The target was a PF08786 domain protein from Leptospiraceae.

Target sequence: MSKTPEYKLYKSPNGWYSMVIPAHWVHMVIEGIPAFFEENGSGALQVYAFENKSEDYDLREELERYLKTHEIDFDEDKIAAFDNEEGSKIMACEFMKEDRFWMVYMIANRKRMILLTYNSDETPHNYLVNELTTVISSIRFS

Starting minibinder sequence: HRKPVATATLTSSEGNEFIFYFYRNEDGSLELEIEVDDPDFDVNDPEDREELIETLRRLKKAIRRAPTKLPGFKEQAIKLVEKVIKELQ

Modelled complex:
């Protein structure tokens, strides 16, 4: 039975959100894009933040648009949708493309949205799925 | 004032947080600046120096794994880290 890792608070550079990250993950920022990963693992989490000045985000519309850019058909049977304790909407899916595993989460609170992608050589083990779930559940807009 | 092209944050086996800043000079070369969250850290202390060396070795692994397409960055950064390790030994 694997141990629960220690977590550290990460605050985005622009102050738009915070989340917890396993303390043993590497954090790199290259040309403004934060990436988080186990140094001996097979994948990486990347985080993007967006603001829409004119209207609230519609996550279903955003996810369908995102999947289209990757040439992935929108399949409602493979989409998870739920709210967190703050009332932020969350949509998530996973797919395979070019022999790589992708897990995509979109989290929105009105005019702010966060896109998290986990991309790896292999399907994540259960411990990593649990860690990713902890990260995503911890997201708070500021 | 200059802005780093990349940063990396690693926690050492002793629990200290190290931040590595990579700056690109006008001639295209990289420079590395290192920050640690321990105010008593002293690179002249053999134990602290070994902690930094171990953390730099882990940084090399992390650079290899980084999801970046920035041309030439990984090779340049790894060579720079190797140079710093040699200087510390």
């Amino acid at each position: 039975m694997s141990k629960t890792p220690e977590y550290k608070l990460y605050k985005s550079p622009n102050g738009w959100y915070s989340m917890v990250i396993p303390a043993h993950w590497v954090h790199m920022v290259i040309e403004g894009i934060p990436a988080f990963f186990e140094e001996n693992g097979s994948g990486a989490l990347q985080v993007y933040a967006f603001e829409n000045k004119s209207e609230d985000y519609d996550l279903r519309e955003e996810l369908e648009r995102y999947l289209k850019t990757h040439e992935i058909d929108f399949d409602e049977d493979k989409i998870a949708a739920f709210d967190n304790e703050e009332g932020s909407k969350i949509m998530a899916c996973e797919f395979m493309k070019e022999d790589r595993f992708w897990m995509v989460y979109m989290i929105a609170n009105r005019k702010r949205m966060i896109l998290l992608t986990y991309n790896s050589d292999e399907t994540p083990h259960n411990y990593l799925v649990n860690e990713l779930t902890t990260v995503i559940s911890s997201i708070r807009f500021s | 004032h200059r802005k780093p092209v990349a940063t990396a944050t690693l926690t050492s086996s002793e629990g200290n947080e190290f931040i590595f800043y990579f700056y690109r000079n006008e001639d295209g070369s990289l420079e590395l600046e290192i920050e640690v969250d321990d105010p008593d850290f002293d690179v002249n202390d053999p134990e602290d120096r070994e902690e930094l060396i171990e953390t730099l070795r882990r940084l090399k692994k992390a650079i290899r794994r980084a999801p970046t397409k920035l041309p030439g960055f990984k090779e340049q950064a790894i060579k720079l880290v190797e140079k710093v390790i040699k200087e510390l030994q």

All structures and outcomes described here came from computation, and no affinity was measured.

## Candidate 1: Glu14→Lys

The binder mutation Glu14→Lys left predicted affinity essentially unchanged. Position 14 lay in a loop, and neither side chain made a lasting contact with the target, which probably explained why reversing the charge mattered so little. The starting design remained the parent sequence.

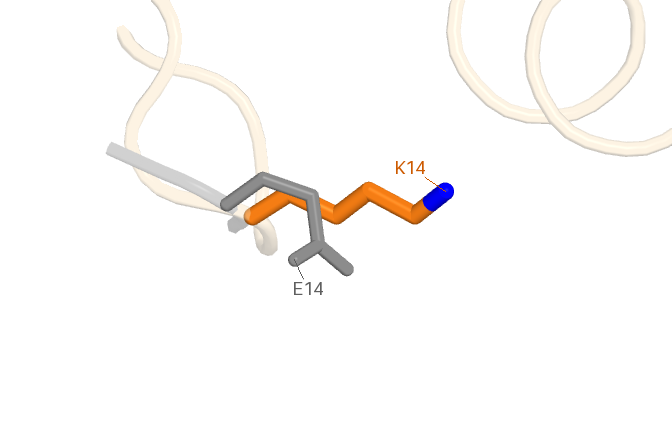
Glu14→Lys, with no target residue near enough to draw; close-ups show the old side chain in gray, the new one in orange and target residues in blue. These views use one predicted model apiece and draw its polar contacts as dashes; the discussion ignores those that don't recur across predictions.

## Candidate 2: Ala8→Lys

Ala8→Lys was predicted to weaken binding severely and was discarded. In the binder's first strand, Ala8 had rested against target Met28; with lysine, the complex could not be modelled reliably. A long, charged side chain probably fitted poorly where a methyl group had met a nonpolar surface.

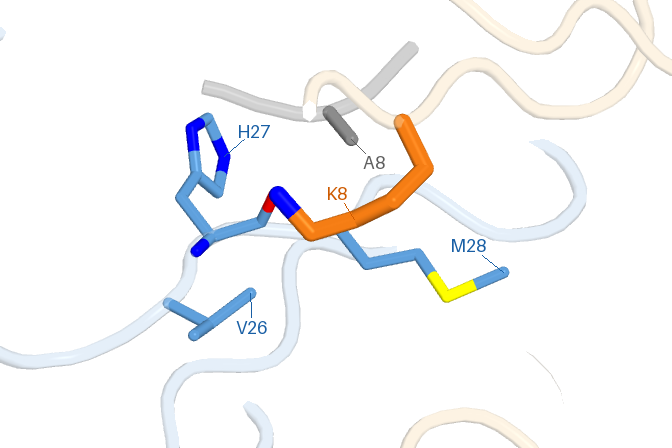
Ala8→Lys beside target Val26, His27 and Met28.

## Candidate 3: Glu17→Asp

The calculation was indifferent to Glu17→Asp, so the parent sequence stood. Glu17, in the binder's second strand, had formed a salt bridge with target Lys8. Aspartate, with the same charge but one methylene less, did not maintain it, suggesting that this ion pair contributed little.

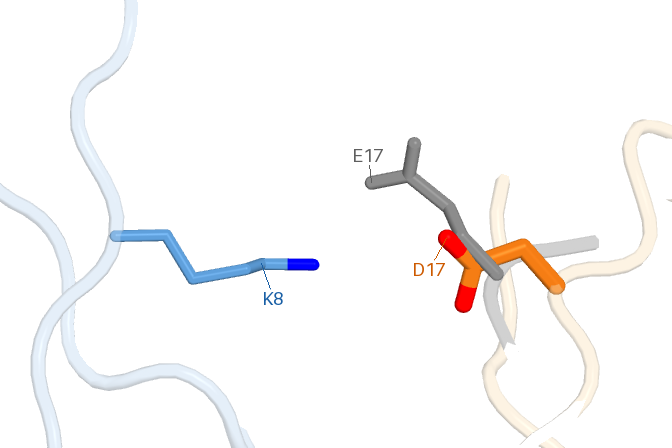
Glu17→Asp with target Lys8.

## Candidate 4: Ala6→Tyr, Lys61→Val, Pro67→Ser

Predicted affinity fell sharply with Ala6→Tyr, Lys61→Val and Pro67→Ser, and no dependable binding arrangement emerged. On the binder, Ala6 in the first strand had met target Ile30, Lys61 in the first helix had grazed target Asn40, and the loop residue Pro67 had nestled against target Ala35, Ala44 and Gln46. Crowding by tyrosine or loss of the proline ring could have been responsible, but the effects could not be separated. None of the mutations was kept.

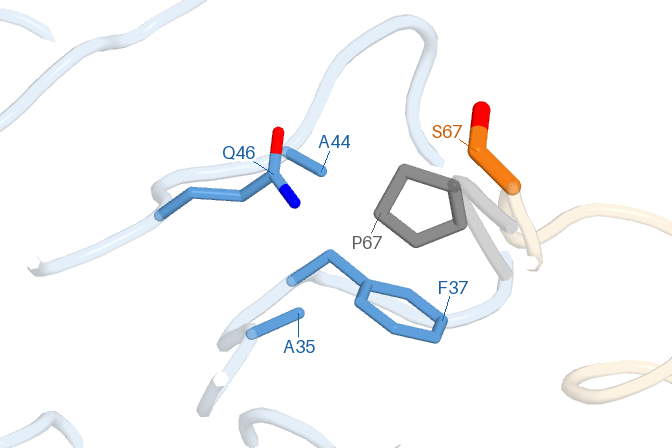
Pro67→Ser, laid onto the earlier design's pose, with target Ala35, Phe37, Ala44 and Gln46.

## Candidate 5: Ala6→Glu, Glu17→Lys, Ala62→Leu

Together, Ala6→Glu, Glu17→Lys and Ala62→Leu were strongly disfavored by the calculation and were dropped. No reliable complex was found. The mutations put a charge where Ala6 had touched target Ile30, made the partner of target Lys8 positive, and enlarged Ala62, which had lain against target Val26 and Phe37 from the first helix. Any of these might have contributed.

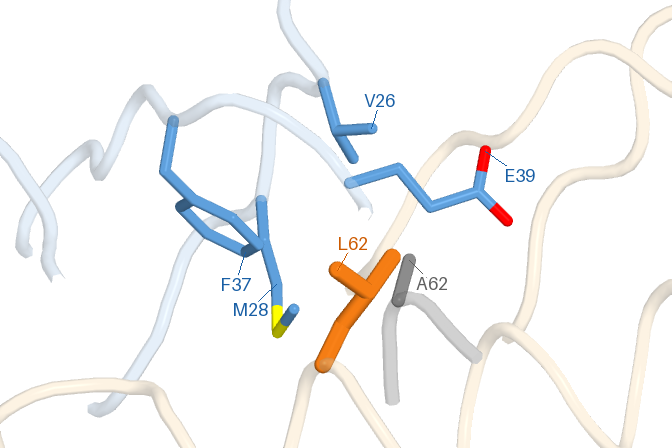
Ala62→Leu with target Val26, Met28, Phe37 and Glu39.

## Candidate 6: Pro71→Asp

Pro71→Asp made no appreciable difference to predicted binding and was not adopted. Neither residue at this binder loop position engaged the target consistently. A hydrogen bond appeared elsewhere, between binder Lys61 and target Asn40, without evident benefit.

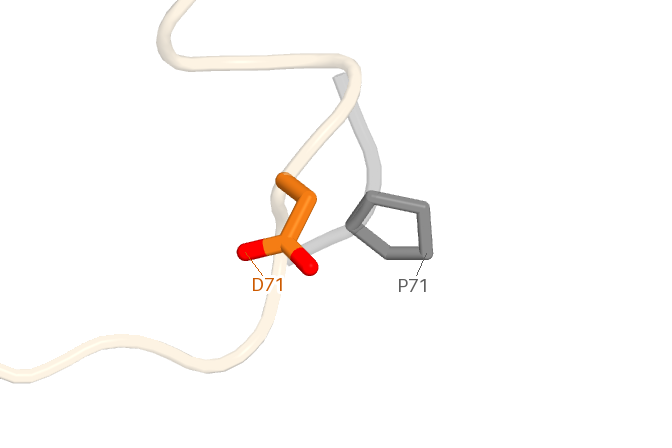
Pro71→Asp, with no target residue close enough to be drawn.

## Candidate 7: Ala62→Asp

Ala62→Asp was predicted to impair binding and was set aside. Aspartate still touched target Val26, but lost Phe37 and sat close to the negatively charged Glu39. Binder Glu17 also lost its salt bridge, and binder Arg58 no longer lay against Glu39. Charge repulsion, together with a carboxylate next to nonpolar groups, offered a likely explanation.

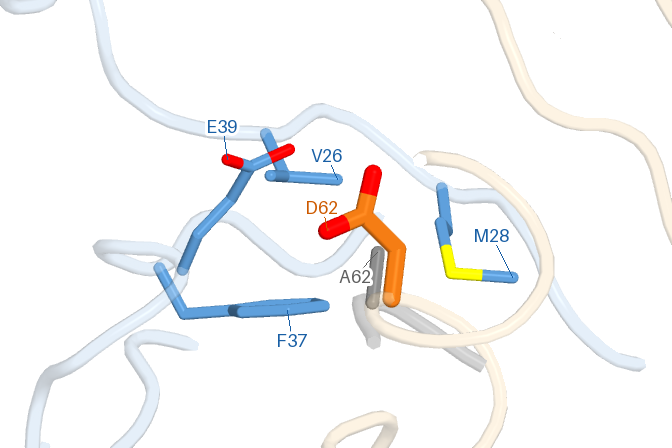
Ala62→Asp near target Val26, Met28, Phe37 and Glu39.

## Candidate 8: Leu80→Val

Predicted affinity rose with Leu80→Val, and this candidate became the parent sequence. Position 80 lay in the binder's second helix, where neither leucine nor valine held a contact with the target. The smaller side chain may have altered the binder's internal packing, but the interface contacts did not explain the gain.

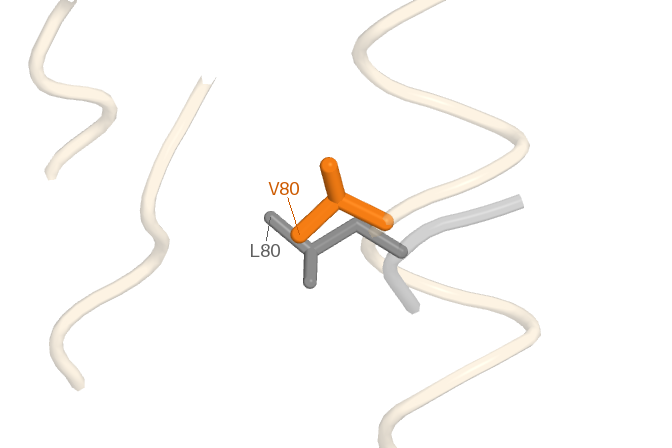
Leu80→Val, with no target residue within drawing distance.

## Candidate 9: Thr9→Gln

With Thr9→Gln, predicted binding stayed about level, and threonine was retained. Both residues, in the binder's first strand, formed a backbone-to-backbone hydrogen bond with target His27. Strand pairing uses main-chain atoms, which probably allowed one polar side chain to replace another.

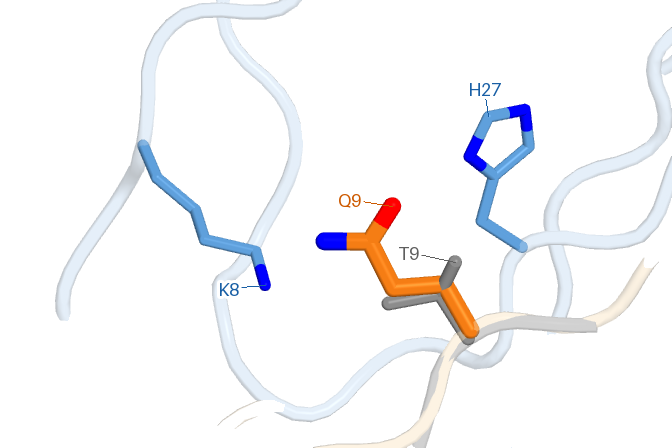
Thr9→Gln with target Lys8 and His27.

## Candidate 10: Ala66→Trp

The calculation heavily disfavored Ala66→Trp, and the parent sequence was kept. Ala66, in the loop after the binder's first helix, had touched target Met28, whereas tryptophan reached Met28, Val29 and Ile30. Broader contact therefore did not mean a better predicted fit. The large ring may have been hard to accommodate without straining the surrounding interface.

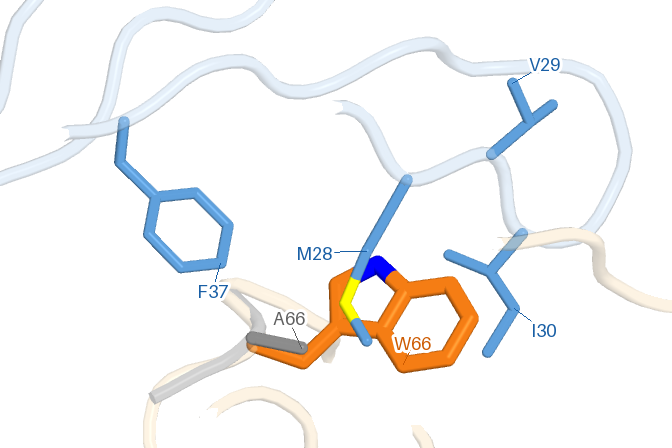
Ala66→Trp with target Met28, Val29, Ile30 and Phe37.

## Candidate 11: His1→Ser, Val5→Leu, Gln76→Asn

The combination of His1→Ser, Val5→Leu and Gln76→Asn was predicted to strengthen binding, and all three entered the parent sequence. Binder positions 1, at the chain's start, and 76, in the second helix, had no persistent target contact before or after. Leu5 preserved the backbone hydrogen bond from the first strand to target Glu31.

Elsewhere, binder Leu10 regained the contact with target Val26 seen in the starting design, and binder Lys61 and Arg65 settled against target Glu39. This suggested a better-seated interface, although no single mutation could be credited.

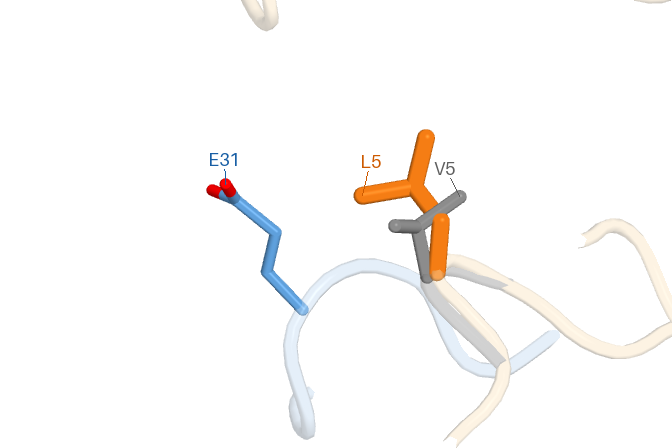
Val5→Leu with target Glu31.

## Candidate 12: Pro67→Leu

Pro67→Leu caused a large drop in predicted affinity and went no further. The binder's proline had fitted against target Ala35, Phe37, Ala44 and Gln46, while leucine only brushed Ala44 and Gln46. Binder Phe73 also lost contact with target Met28. Since leucine is nonpolar too, the site probably depended on proline's compact shape or its restraint of the loop backbone.

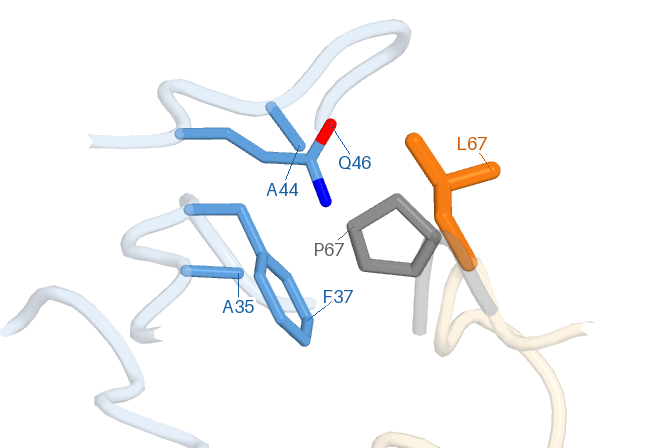
Pro67→Leu with target Ala35, Phe37, Ala44 and Gln46.

## Candidate 13: Leu5→Glu, Arg24→Gln, Arg58→Gln

Predicted binding weakened with Leu5→Glu, Arg24→Gln and Arg58→Gln, so none was carried forward. Binder Glu5 lost the backbone hydrogen bond to target Glu31 and only skimmed Val29, Ile30 and Glu31. In the first helix, Gln58 still lay against target Glu39, but offered a neutral hydrogen bond in place of arginine's salt bridge. The bond between binder Lys61 and target Asn40, present in the parent sequence, also disappeared.

Position 24, in the second strand, had no stable target contact in either form. Making the binder more negative near two target glutamates may have been costly, though the individual effects were unresolved.

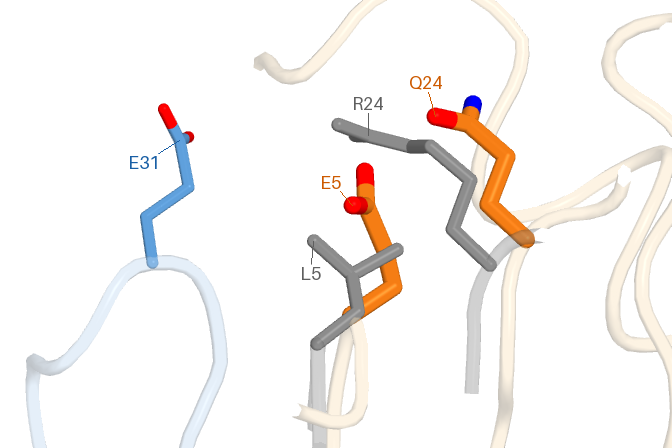
Leu5→Glu and Arg24→Gln, with target Glu31.

## Candidate 14: Arg65→Phe

Arg65→Phe was predicted to impair binding greatly and was rejected. From the end of the binder's first helix, arginine had lain against target Phe37, Glu39 and Gly41 and hydrogen-bonded to the backbone of Glu38, Gly41 and Gly43. Phenylalanine touched Phe37 and Asn40 but could donate no side-chain hydrogen bond, and binder Lys61 lost its contacts with target Glu39 and Asn40. A rigid, nonpolar ring was probably a poor partner for this loop's polar backbone.

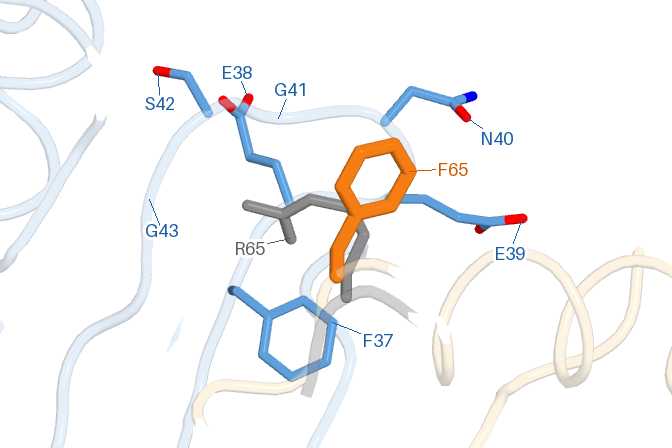
Arg65→Phe beside target Phe37 and the loop from Glu38 to Gly43.

## Candidate 15: Arg65→Asn

Arg65→Asn was favored by the calculation and joined the parent sequence. Of arginine's interactions, asparagine kept only a hydrogen bond to the backbone of target Gly41. Binder Lys61 lost its bond to target Asn40, and binder Ala66 loosened from target Met28.

The contacts alone did not account for the gain. Compared with phenylalanine, however, asparagine suggested that hydrogen bonding to the loop mattered, while arginine's length and charge were dispensable. A shorter side chain may also have cost less to immobilize.

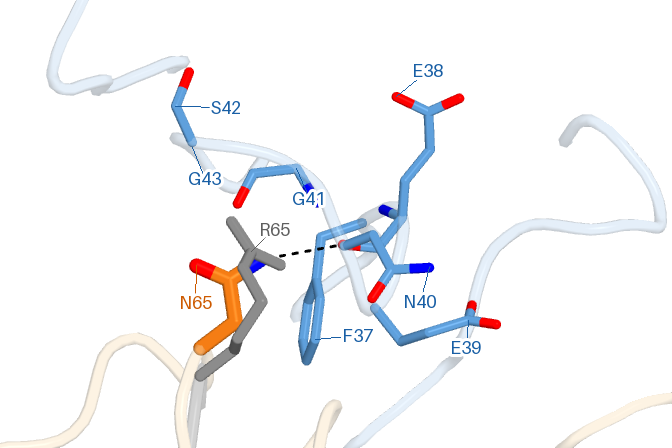
Arg65→Asn beside target Phe37 and the loop from Glu38 to Gly43.

## Candidate 16: Ala8→Asp, Ala66→Met, Pro67→Thr

A steep fall in predicted affinity followed Ala8→Asp, Ala66→Met and Pro67→Thr, and the parent sequence stayed in place. The binder could not be positioned with any certainty. The mutations introduced charge where Ala8 had met target Met28, enlarged an alanine that had lightly touched target Met28, Ile30 and Phe37, and removed the proline next to target Ala35, Phe37, Ala44 and Gln46. Each position had already proved sensitive on its own, so no one mutation could be blamed.

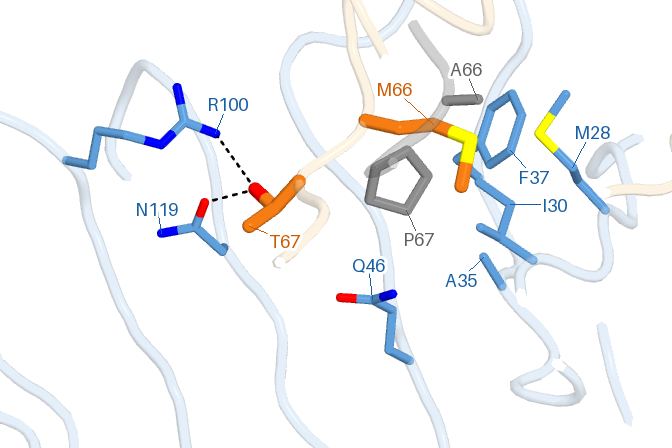
Pro67→Thr and Ala66→Met with target Met28, Ile30, Ala35, Phe37, Gln46, Arg100 and Asn119.

## Candidate 17: Ala6→Ile, Ala8→Gln, Phe73→Trp

Ala6→Ile, Ala8→Gln and Phe73→Trp were together predicted to weaken binding drastically, and were not retained. No trustworthy model of the complex resulted. Binder Ala6 had faced target Ile30, Ala8 had faced Met28, and Phe73, in the second helix, had rested on both. Every replacement was larger, so crowding of this shared patch was plausible, though no mutation was isolated.

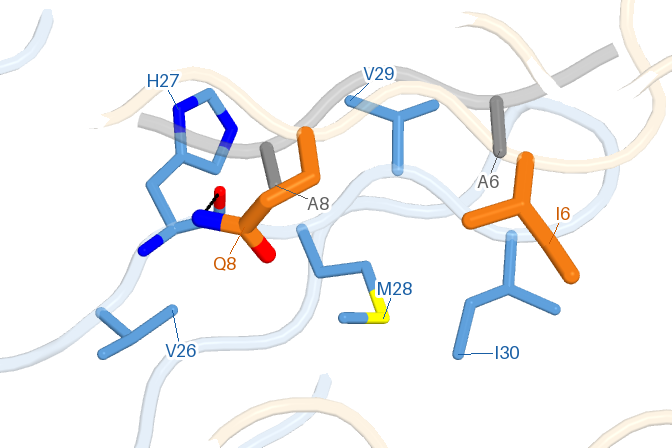
Ala8→Gln and Ala6→Ile along target Val26, His27, Met28, Val29 and Ile30.

## Candidate 18: Ala66→Phe

Ala66→Phe lowered predicted affinity substantially, and alanine stayed. Where alanine had only grazed target Met28, Ile30 and Phe37, phenylalanine pressed against Ile30, Ala35, Phe37 and Ala44. Binder Pro67 lost Ala35 and Phe37, suggesting that the ring had intruded on the proline's site. Binder Lys61 traded its contact with target Glu39 for a hydrogen bond to Asn40, and binder Ile63 reached target Met28. As with tryptophan, the new contacts apparently could not compensate for the bulk.

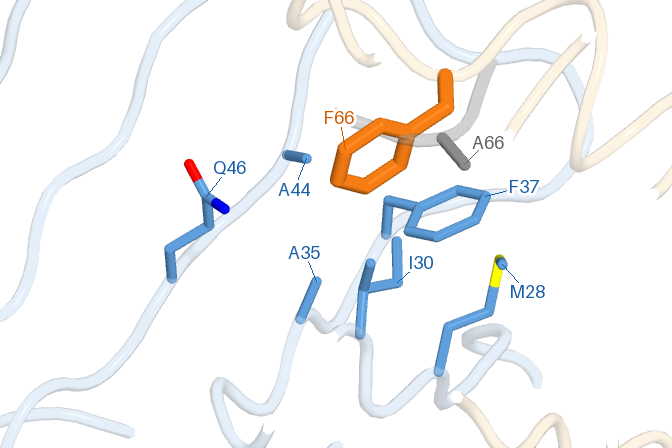
Ala66→Phe with target Met28, Ile30, Ala35, Phe37, Ala44 and Gln46.

## The resulting design and the target's preferences

Candidate 15 was the best design overall, carrying His1→Ser, Val5→Leu, Arg65→Asn, Gln76→Asn and Leu80→Val. It was predicted to bind far better than the starting design, and its interface was modelled with confidence.

Final sequence: SRKPLATATLTSSEGNEFIFYFYRNEDGSLELEIEVDDPDFDVNDPEDREELIETLRRLKKAIRNAPTKLPGFKENAIKVVEKVIKELQ

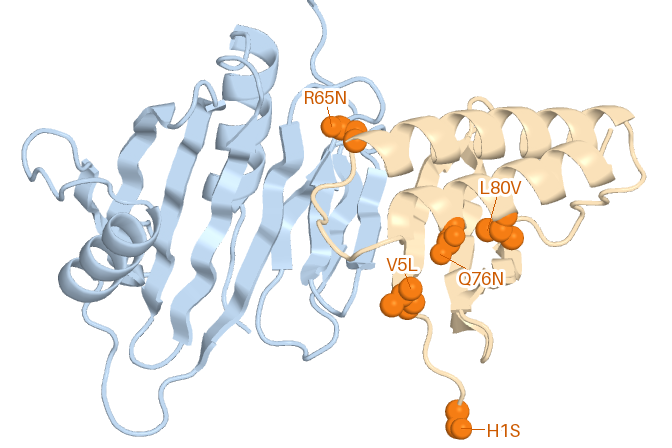
The whole final complex, with the target in pale blue, the binder in pale orange and side chains that differ from the start as orange spheres.

The predictions favored a binder strand paired through the backbone of positions 5, 7 and 9 with target Glu31, Val29 and His27. Between these, binder Ala6 and Ala8 met target Ile30 and Met28. Larger or charged replacements were always disfavored, although position 6 was never changed alone. Binder Leu10 and Phe73 extended the nonpolar contact across target Val26, Met28 and Ile30, while Thr68 and Leu70 lay against target Ile30 and Glu31.

In the first helix and the following loop, the calculation preferred compact residues: alanine at 62 against target Val26 and Phe37, alanine at 66, and proline at 67 against target Ala35, Phe37, Ala44 and Gln46. At 65 it favored a short, polar asparagine bonded to the backbone of target Gly41. Positive side chains at 58 and 61 appeared to suit target Glu39, though neither was tested alone, whereas the salt bridge to target Lys8 seemed dispensable.

The predictions argued against lysine at binder position 8, negative charge at 62, aromatic rings at 65 or 66, and replacing Pro67. They favored a close fit of small side chains over added bulk, even when the larger residue touched more of the target.